Editing a minibinder against a Vibrionaceae phosphotransferase

Target phosphotransferase: MNNSVLRRVKQQRDYLASSEATHSHTPLTSRQLIHGDFHHFNVFFDSNRTVSDVIDWDLVQNMPPAYELARACMYMFDLELHRSLALLKGYMSVKPLSRLELNDGAKAWAVYADHHVWALEEVFLKNNTAAQKFIPQRDFVPFMEQWSQIESVLF

Starting minibinder: MPRVRADQVDRDELAAGLLEMARSDDPMRRRVFLLAPGAPPGENLTKESVKAQARAFNEANRS

This is the structural model for those sequences.
């Protein structure tokens, strides 16, 4: 295990141990049915370069919409600012969300995002060396720290 | 041309395609993207009704 991976693991572990809030968040804002797994593997484009299908609705659940938006921005765009803002502004042009609503739903996702360790488990516990390329080489940054930068530009 | 899954699409094109759904004049496209806007007055969305809307969307877009 190289030094950057060890540093990241320690940073993540120290963060998760720092408070009870890192382990759970009960949403405080209004919930609605959401897709539950909205990301680019469940979306198809047709020959006209428009979305033609959204599939895999088996995970429909009752959550604040910002939970799904935060998850989607992470998986589809790695929280890149301009692409994340495009999605968020598009959503809010149809269904306005307050800063409180956006923050609250994102906190619910952050609990899962900050526990994301699957690649480490594949490499170091299961000896699946093919998964090594999926271990991030960058420092661990808590999800809400990254999300707050997007929030500050949006509001 | 065949359909392509969005993981094979440039990330800027993905963002633009999702934004087009949100800005569409077609309420069905907006509902699928957002799941909840446009629920009829006095009705609640259910898992089954959401799946029915998704099926209708997918069928309407086949060409």
């Amino acid at each position: 295990m190289n030094n950057s991976v060890l540093r990241r693991v320690k940073q993540q572990r120290d963060y998760l141990a720092s408070s009870e809030a890192t382990h759970s968040h009960t949403p405080l804002t209004s919930r609605q049915l959401i897709h539950g797994d909205f990301h680019h593997f469940n979306v198809f484009f047709d020959s006209n370069r428009t979305v033609s299908d959204v599939i895999d609705w088996d995970l429909v659940q009752n959550m604040p919409p910002a939970y799904e938006l935060a998850r989607a921005c992470m998986y589809m765009f790695d929280l890149e600012l301009h692409r994340s803002l495009a999605l968020l502004k598009g959503y809010m042009s149809v269904k306005p969300l307050s800063r409180l609503e956006l923050n609250d739903g994102a906190k619910a996702w952050a609990v899962y995002a900050d526990h994301h360790v699957w690649a480490l488990e594949e490499v170091f516990l299961k000896n699946n060396t093919a998964a090594q390329k999926f271990i991030p080489q960058r420092d661990f940054v808590p999800f809400m720290e990254q999300w707050s930068q997007i929030e500050s530009v949006l509001f | 041309m065949p359909r392509v899954r969005a993981d094979q699409v440039d990330r800027d094109e993905l963002a633009a395609g999702l934004l087009e759904m949100a800005r569409s004049d077609d309420p069905m496209r907006r509902r699928v993207f957002l799941l909840a806007p446009g629920a009829p007055p006095g009705e609640n969305l259910t898992k089954e009704s959401v799946k029915a809307q998704a099926r209708a969307f997918n069928e309407a877009n086949r060409s």

The site combines a target strand bearing Phe45, helices bearing Met76, Phe77, Arg83 and Tyr91, and a stretch from Arg49 to Val60. The 63-residue binder covers it with an N-terminal loop and three helices. Nothing here is measured: every structure and outcome is a computed prediction. Each step edits the parent, meaning the best design so far, and its edits are kept only if it improves on that parent.

Problem 1. What does E13I, in binder helix 1, do?

Solution. It is predicted to be advantageous, and the variant becomes the parent. Binder Glu13 forms a salt bridge with target Arg49, whereas Ile13 packs against that residue. Arginine has a hydrocarbon stem as well as a charged tip, so nonpolar contact may be worth more here than the ion pair.

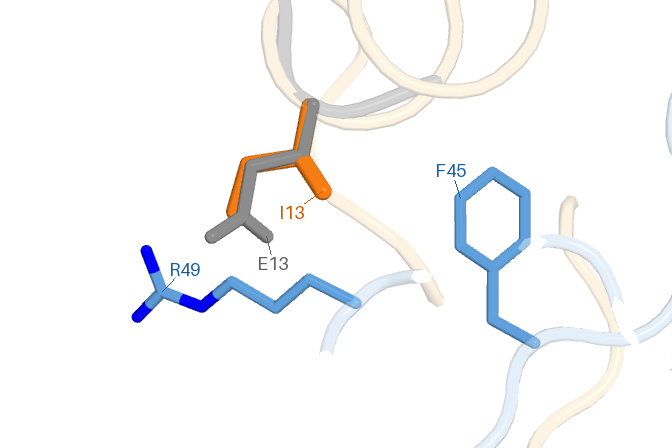
E13I beside target Phe45 and Arg49, with the old side chain gray, the new one orange and target residues blue. The close-ups each come from a single predicted structure, whose polar contacts are dashed; only those that persist from model to model count as bonds in the text.

Problem 2. How do V4Y, in the N-terminal loop, and A15W, in helix 1, fare together?

Solution. The pair is predicted to be severely damaging. In the parent, binder Val4 makes a backbone hydrogen bond with target Phe45, and binder Ala15 sits against target Phe77 and Arg83. The variant cannot be placed reliably on the target. Tryptophan may overfill the alanine's space, but either edit could be responsible.

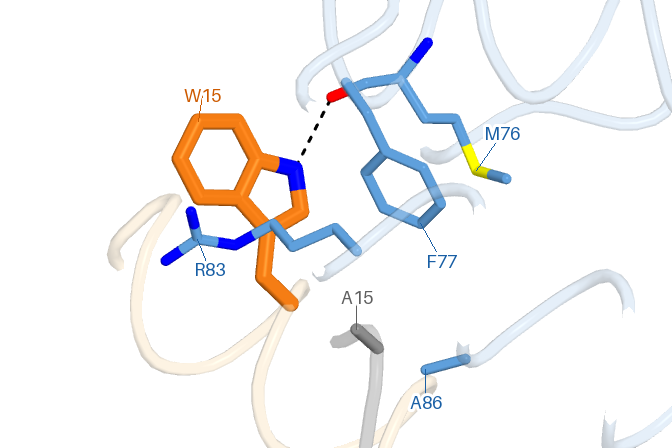
A15W with target Met76, Phe77, Arg83 and Ala86.

Problem 3. What follows from K47Q and F57L, both in helix 3?

Solution. The result is a far poorer predicted binder. Binder Lys47 touches target Asp58 and Val60 and hydrogen-bonds to the Asp58 backbone; Gln47 engages only Val60. Binder Phe57 lies against target Ser52 and Asp53, while Leu57 finds no lasting partner. Losing the charge near an aspartate, the broad ring, or both may explain the cost.

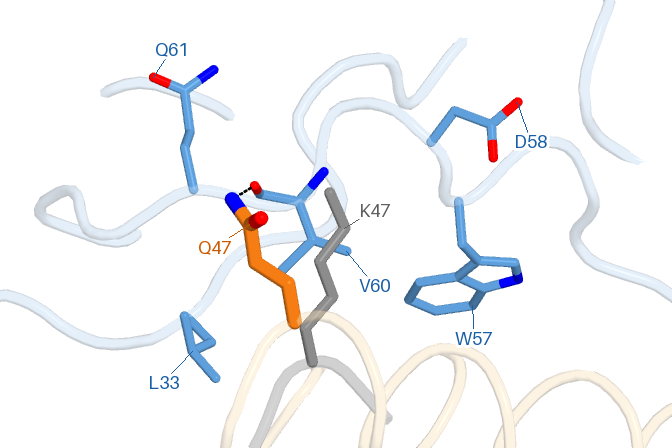
K47Q with target Trp57, Asp58 and Val60.

Problem 4. What is the effect of N58R in helix 3?

Solution. It is predicted to be highly damaging in this parent. Binder Asn58 rests on target Asp53 and hydrogen-bonds to the backbone of target Val54. Arginine might disrupt that short-range fit, but the variant's placement is too uncertain to show a cause.

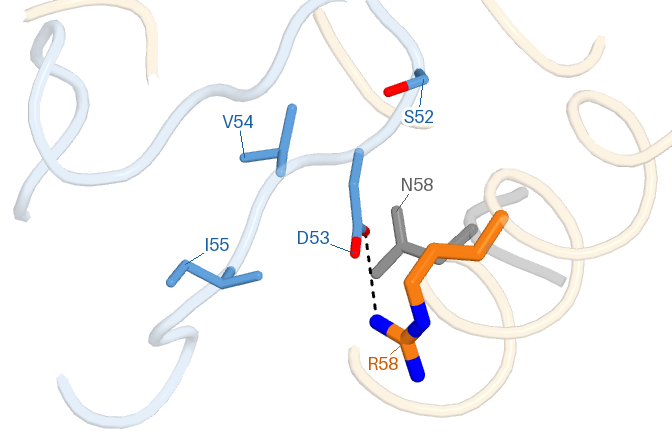
N58R with target Ser52, Asp53, Val54 and Ile55.

Problem 5. How does the design respond to M21F in helix 1 and P37V in helix 2?

Solution. It becomes a far better predicted binder, and both edits join E13I in the parent. Binder Met21 touches target Val51, and Phe21 reaches Val54 too. Binder Pro37 only grazes target Lys95, whereas Val37 nestles among target Phe38, Leu69 and Tyr91. Next door, binder Ala36 gains a backbone hydrogen bond with target His35, though a few contacts elsewhere are lost. Filling a hydrophobic pocket and lifting proline's backbone constraint plausibly help, but this step does not separate the edits.

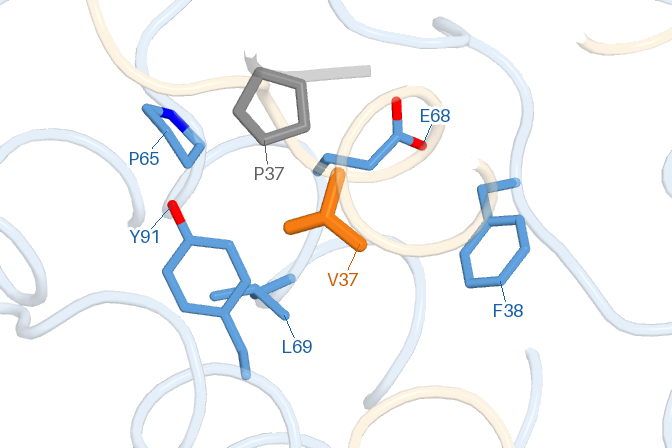
P37V with target Phe38, Leu69 and Tyr91, the old binder overlaid on the new pose.

Problem 6. What does L14H do in helix 1?

Solution. It is predicted to be tolerated, with no gain, so the parent stands. Like the leucine, binder His14 contacts target Phe45, Met76 and Phe77, and it adds His40. Binder Arg11 loses its hydrogen bond to the target Met76 backbone. The flat ring seems an adequate substitute despite its polarity.

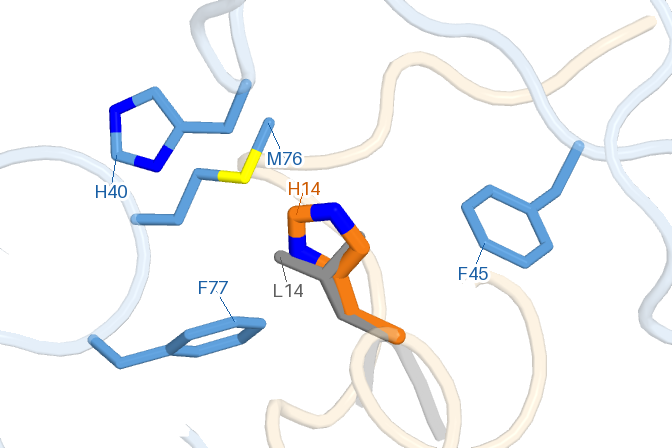
L14H with target His40, Phe45, Met76 and Phe77.

Problem 7. What comes of E20Q in helix 1 with L35R in helix 2?

Solution. This is a much poorer predicted binder. Binder position 20 only skims the target near Thr50 with either residue, and binder Arg35 touches target Trp57 as the leucine does. Elsewhere, binder Val9 and Leu18 lose target Phe45 and Phe77, respectively. A new charge at a nonpolar contact may unsettle the fit, but the local contacts do not explain the drop.

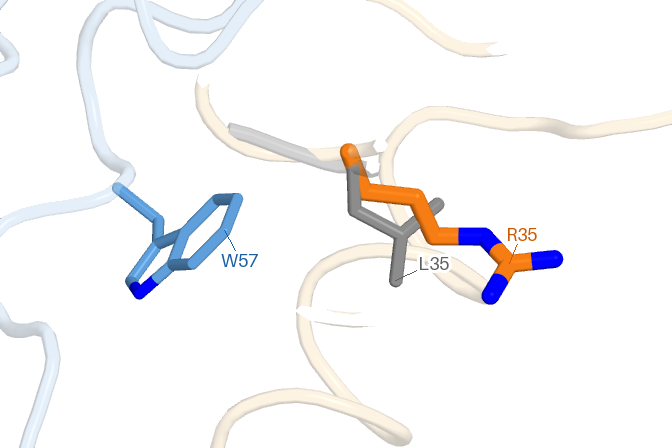
L35R with target Trp57.

Problem 8. How does Q8K, in the N-terminal loop, fare with N58R?

Solution. The combination is predicted to be tolerated and is not kept. Binder position 8 has no consistent contact either way. Binder Arg58 trades asparagine's hydrogen bond to the target Val54 backbone for a salt bridge with target Asp53. Arginine can therefore fit here; the contrast with step 4 may reflect the newer parent or Q8K.

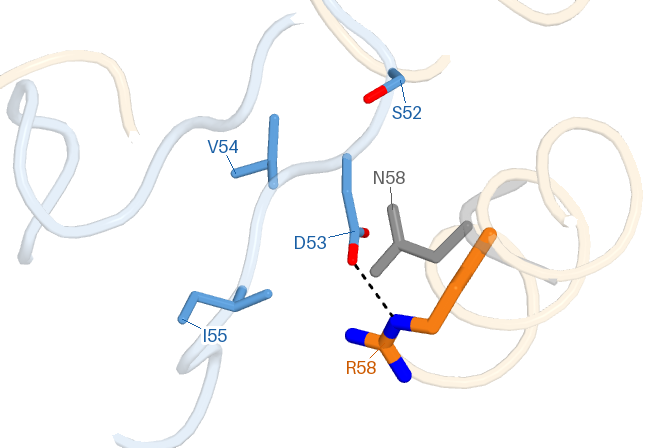
N58R beside target Asp53 and Val54.

Problem 9. What happens with F21L in helix 1 and K47R in helix 3?

Solution. Predicted binding is about unchanged. Binder Leu21 keeps target Val51 but gives up Val54, which binder Val32 now touches. Binder Arg47 preserves the hydrogen bond to the target Asp58 backbone and the contact with Val60. An aromatic ring thus appears optional at binder position 21, though the parent retains it.

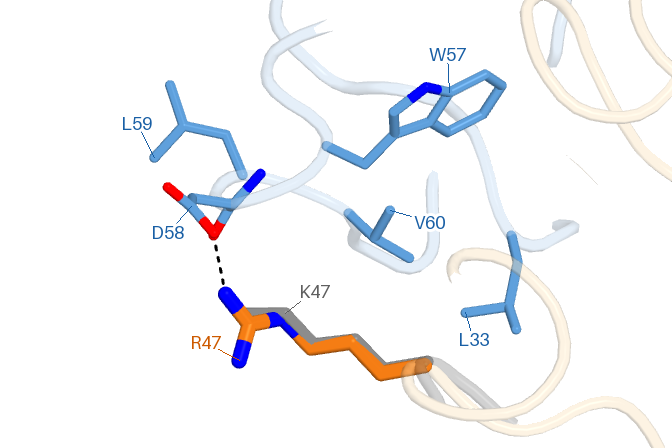
K47R with target Trp57, Asp58 and Val60.

Problem 10. What do V37Y, in helix 2, and L45Y, in the following loop, do?

Solution. They are predicted to be strongly damaging. Binder Tyr37 keeps valine's partners and adds target Glu68 and Leu87, while binder position 45 still merely brushes target Leu33. Binder Val9, Leu18 and Arg23 each lose a contact. The larger ring at position 37 may lever the binder out of place, although L45Y cannot be excluded.

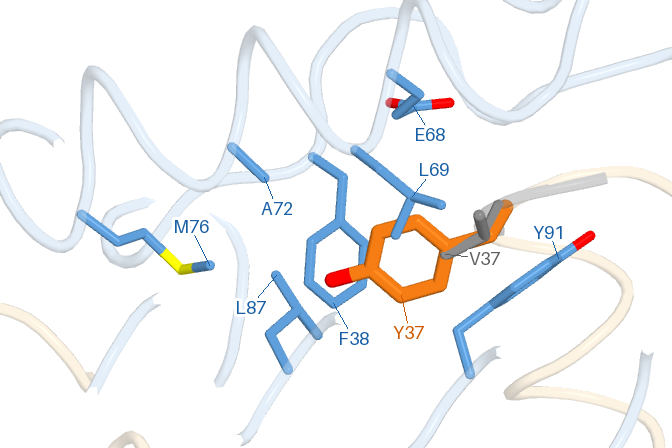
V37Y with target Phe38, Glu68, Leu69, Leu87 and Tyr91.

Problem 11. How do R11D and D12E, neighbours in helix 1, fare?

Solution. They give a poorer predicted binder. Binder Asp11 touches target Phe77 and Arg83 but lacks arginine's hydrogen bond to the Met76 backbone. Binder Glu12 hardly meets target Arg83, with which Asp12 forms a salt bridge. Either loss could matter, and keeping a charge evidently need not keep an ion pair.

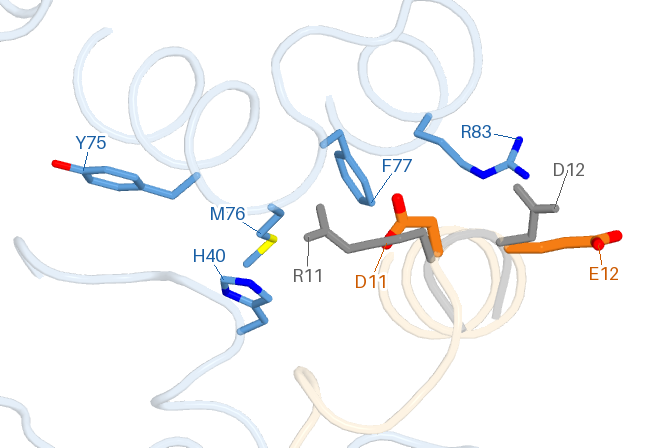
R11D and D12E with target Met76, Phe77 and Arg83.

Problem 12. What results from V4L in the N-terminal loop and F33I in helix 2?

Solution. The variant is a far poorer predicted binder. Binder Leu4 retains the backbone hydrogen bond with target Phe45. Binder Phe33 lies against target Leu87 and Tyr91, but Ile33 contacts target Phe38 instead, and binder Leu18 and Val37 both lose that residue. This rearrangement casts suspicion on F33I without isolating it.

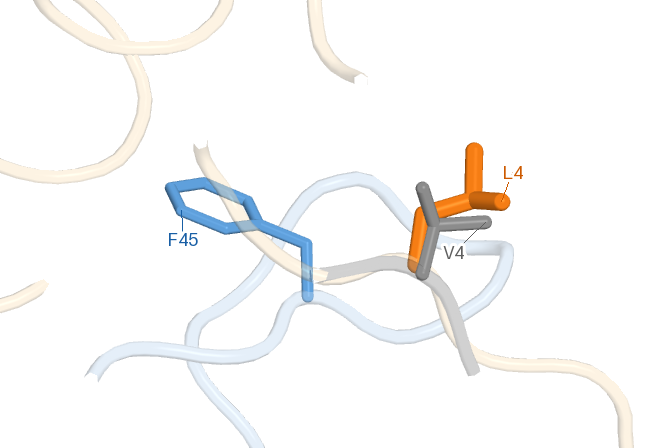
V4L with target Phe45.

Problem 13. What does V37E do in helix 2?

Solution. It is predicted to be severely damaging. Binder Glu37 leaves the pocket formed by target Phe38, Leu69 and Tyr91, and only skims Val94 and Lys95. Burying a carboxylate is costly, which probably drives it out. This single edit shows that position 37 matters to the prediction in itself.

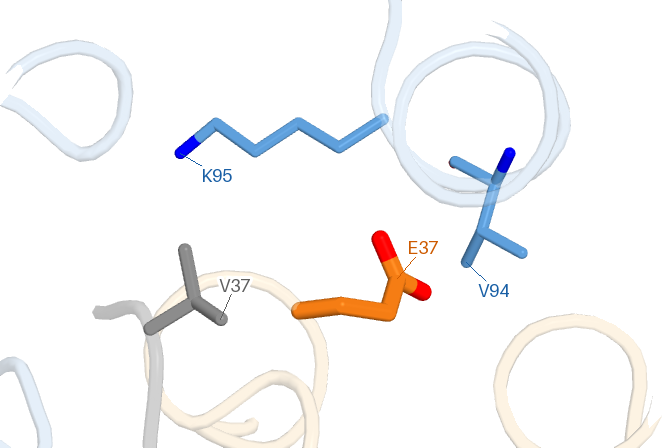
V37E with target Val94 and Lys95, the old binder overlaid on the new pose.

Problem 14. How does K47R fare alone?

Solution. It is predicted to be tolerated, and the parent stays. Binder Arg47 hydrogen-bonds to the backbones of target Asp58 and Val60, where lysine bonds only to Asp58, but it no longer packs against Asp58. Either long, positive side chain seems to suit this loop.

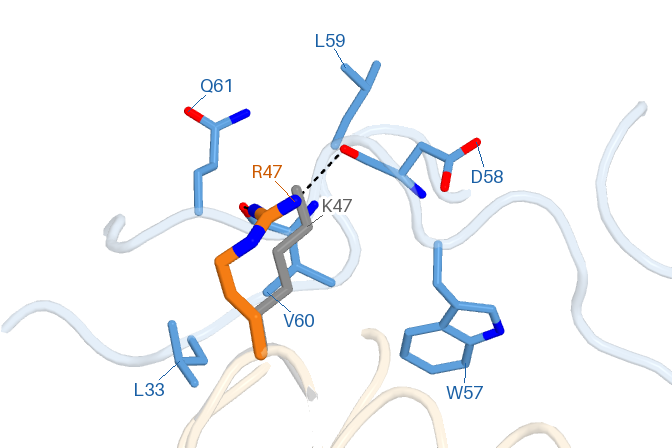
K47R with target Asp58, Leu59 and Val60.

Problem 15. What is the effect of D12L in helix 1?

Solution. It yields a much poorer predicted binder. Binder Leu12 cannot form aspartate's salt bridge with target Arg83 and scarcely reaches it. Binder Leu18, Leu34 and Lys47 also lose contacts, suggesting that this ion pair, unlike the one in step 1, helps seat the whole binder.

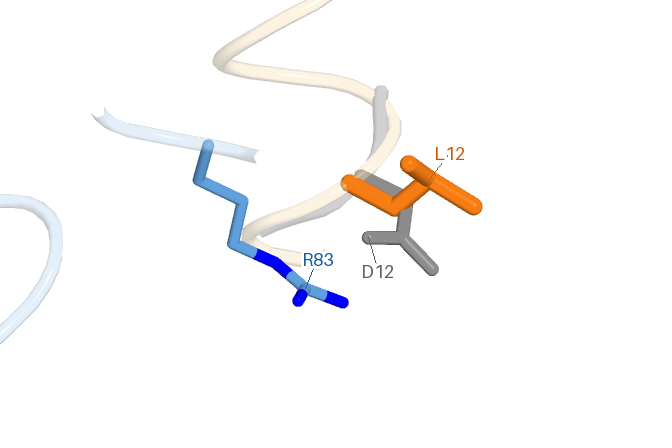
D12L with target Arg83.

Problem 16. What does K51R do in helix 3?

Solution. The edit is predicted to be neutral. Binder Lys51 lies along target Trp57 and forms a salt bridge with Asp58; Arg51 hydrogen-bonds to both backbones instead, while binder Lys47 lets go of Asp58. The gains and losses appear to cancel.

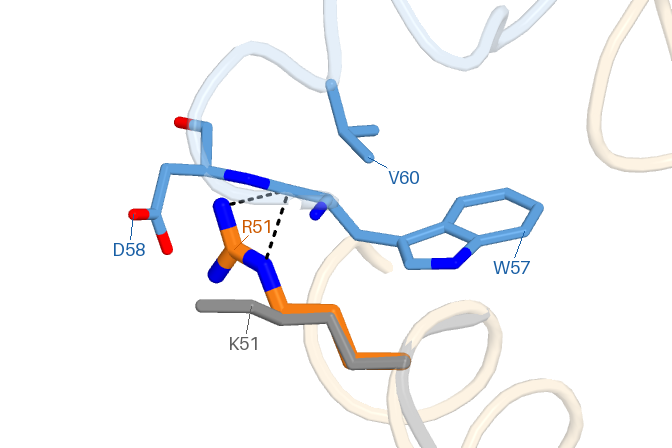
K51R with target Trp57, Asp58 and Val60.

Problem 17. What comes of A36R in helix 2 and A54H in helix 3?

Solution. Together they are predicted to be highly damaging. Binder Ala36 touches target Phe38 and pairs with the His35 backbone, while binder Ala54 sits against target Trp57. No dependable arrangement emerges for the variant, so crowding at either alanine site is only a plausible explanation.

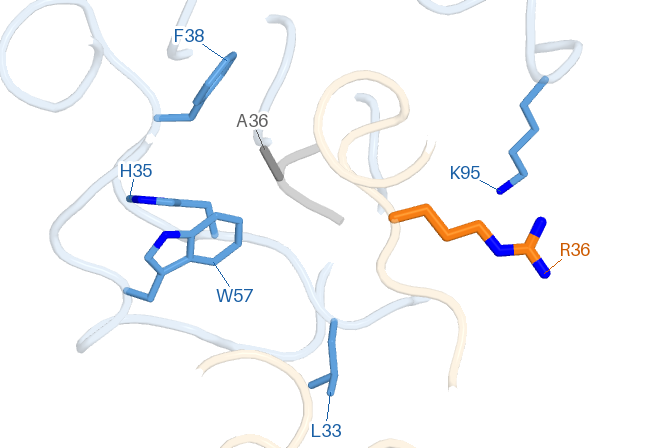
A36R with target His35, Phe38 and Trp57, the variant overlaid on the earlier design's pose.

Problem 18. How do F33H in helix 2 and N61S in helix 3 fare?

Solution. They are predicted to be tolerated and are not kept. Binder His33 holds target Tyr91 but loses Leu87, and binder Ser61 preserves asparagine's hydrogen bond to the target Ser52 backbone. Set beside step 12, this suggests that a flat ring matters more than hydrophobicity at position 33.

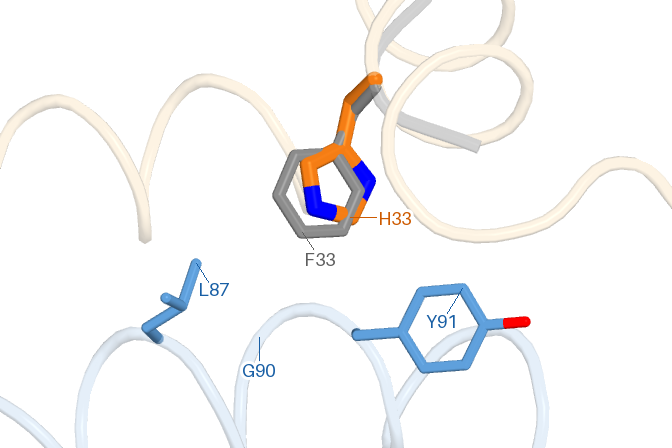
F33H with target Leu87, Gly90 and Tyr91.

The best design overall comes from step 5. It carries E13I, M21F and P37V, has a confidently modelled interface, and is a far better predicted binder than the start.

Final minibinder: MPRVRADQVDRDILAAGLLEFARSDDPMRRRVFLLAVGAPPGENLTKESVKAQARAFNEANRS

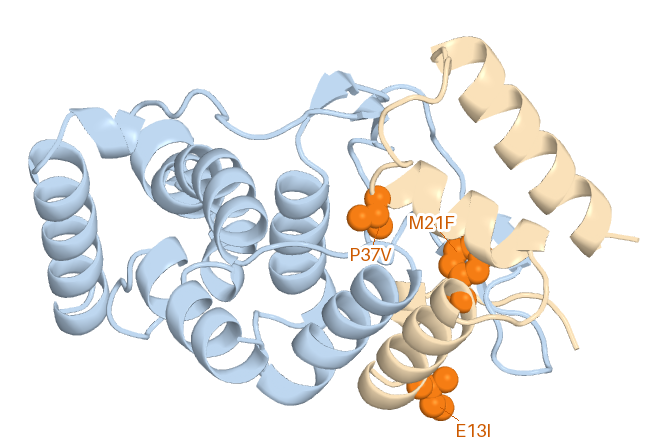
The final complex, with the target pale blue, the binder pale orange and side chains that differ from the start as orange spheres.

The predictions favor a hydrophobic core in which binder Leu14 and Leu18 cover target Met76 and Phe77, and a compact nonpolar residue, Val37, fills the pocket of target Phe38, Leu69 and Tyr91. On the binder, isoleucine is preferred to glutamate at 13, histidine is accepted at 14, phenylalanine or leucine serves at 21, and a flat ring appears to suit 33.

Around that core, they favor binder Asp12 paired with target Arg83, and lysine or arginine at binder positions 47 and 51 near target Asp58. Binder Asn58 is the safer choice, since arginine there depends on context. The clearest things to avoid are glutamate at binder position 37 and leucine at 12. Paired edits warn less decisively against bulk at 15, 36, 37 and 54, a charge at 35, and giving up Arg11, Phe57 or the positive charge at 47.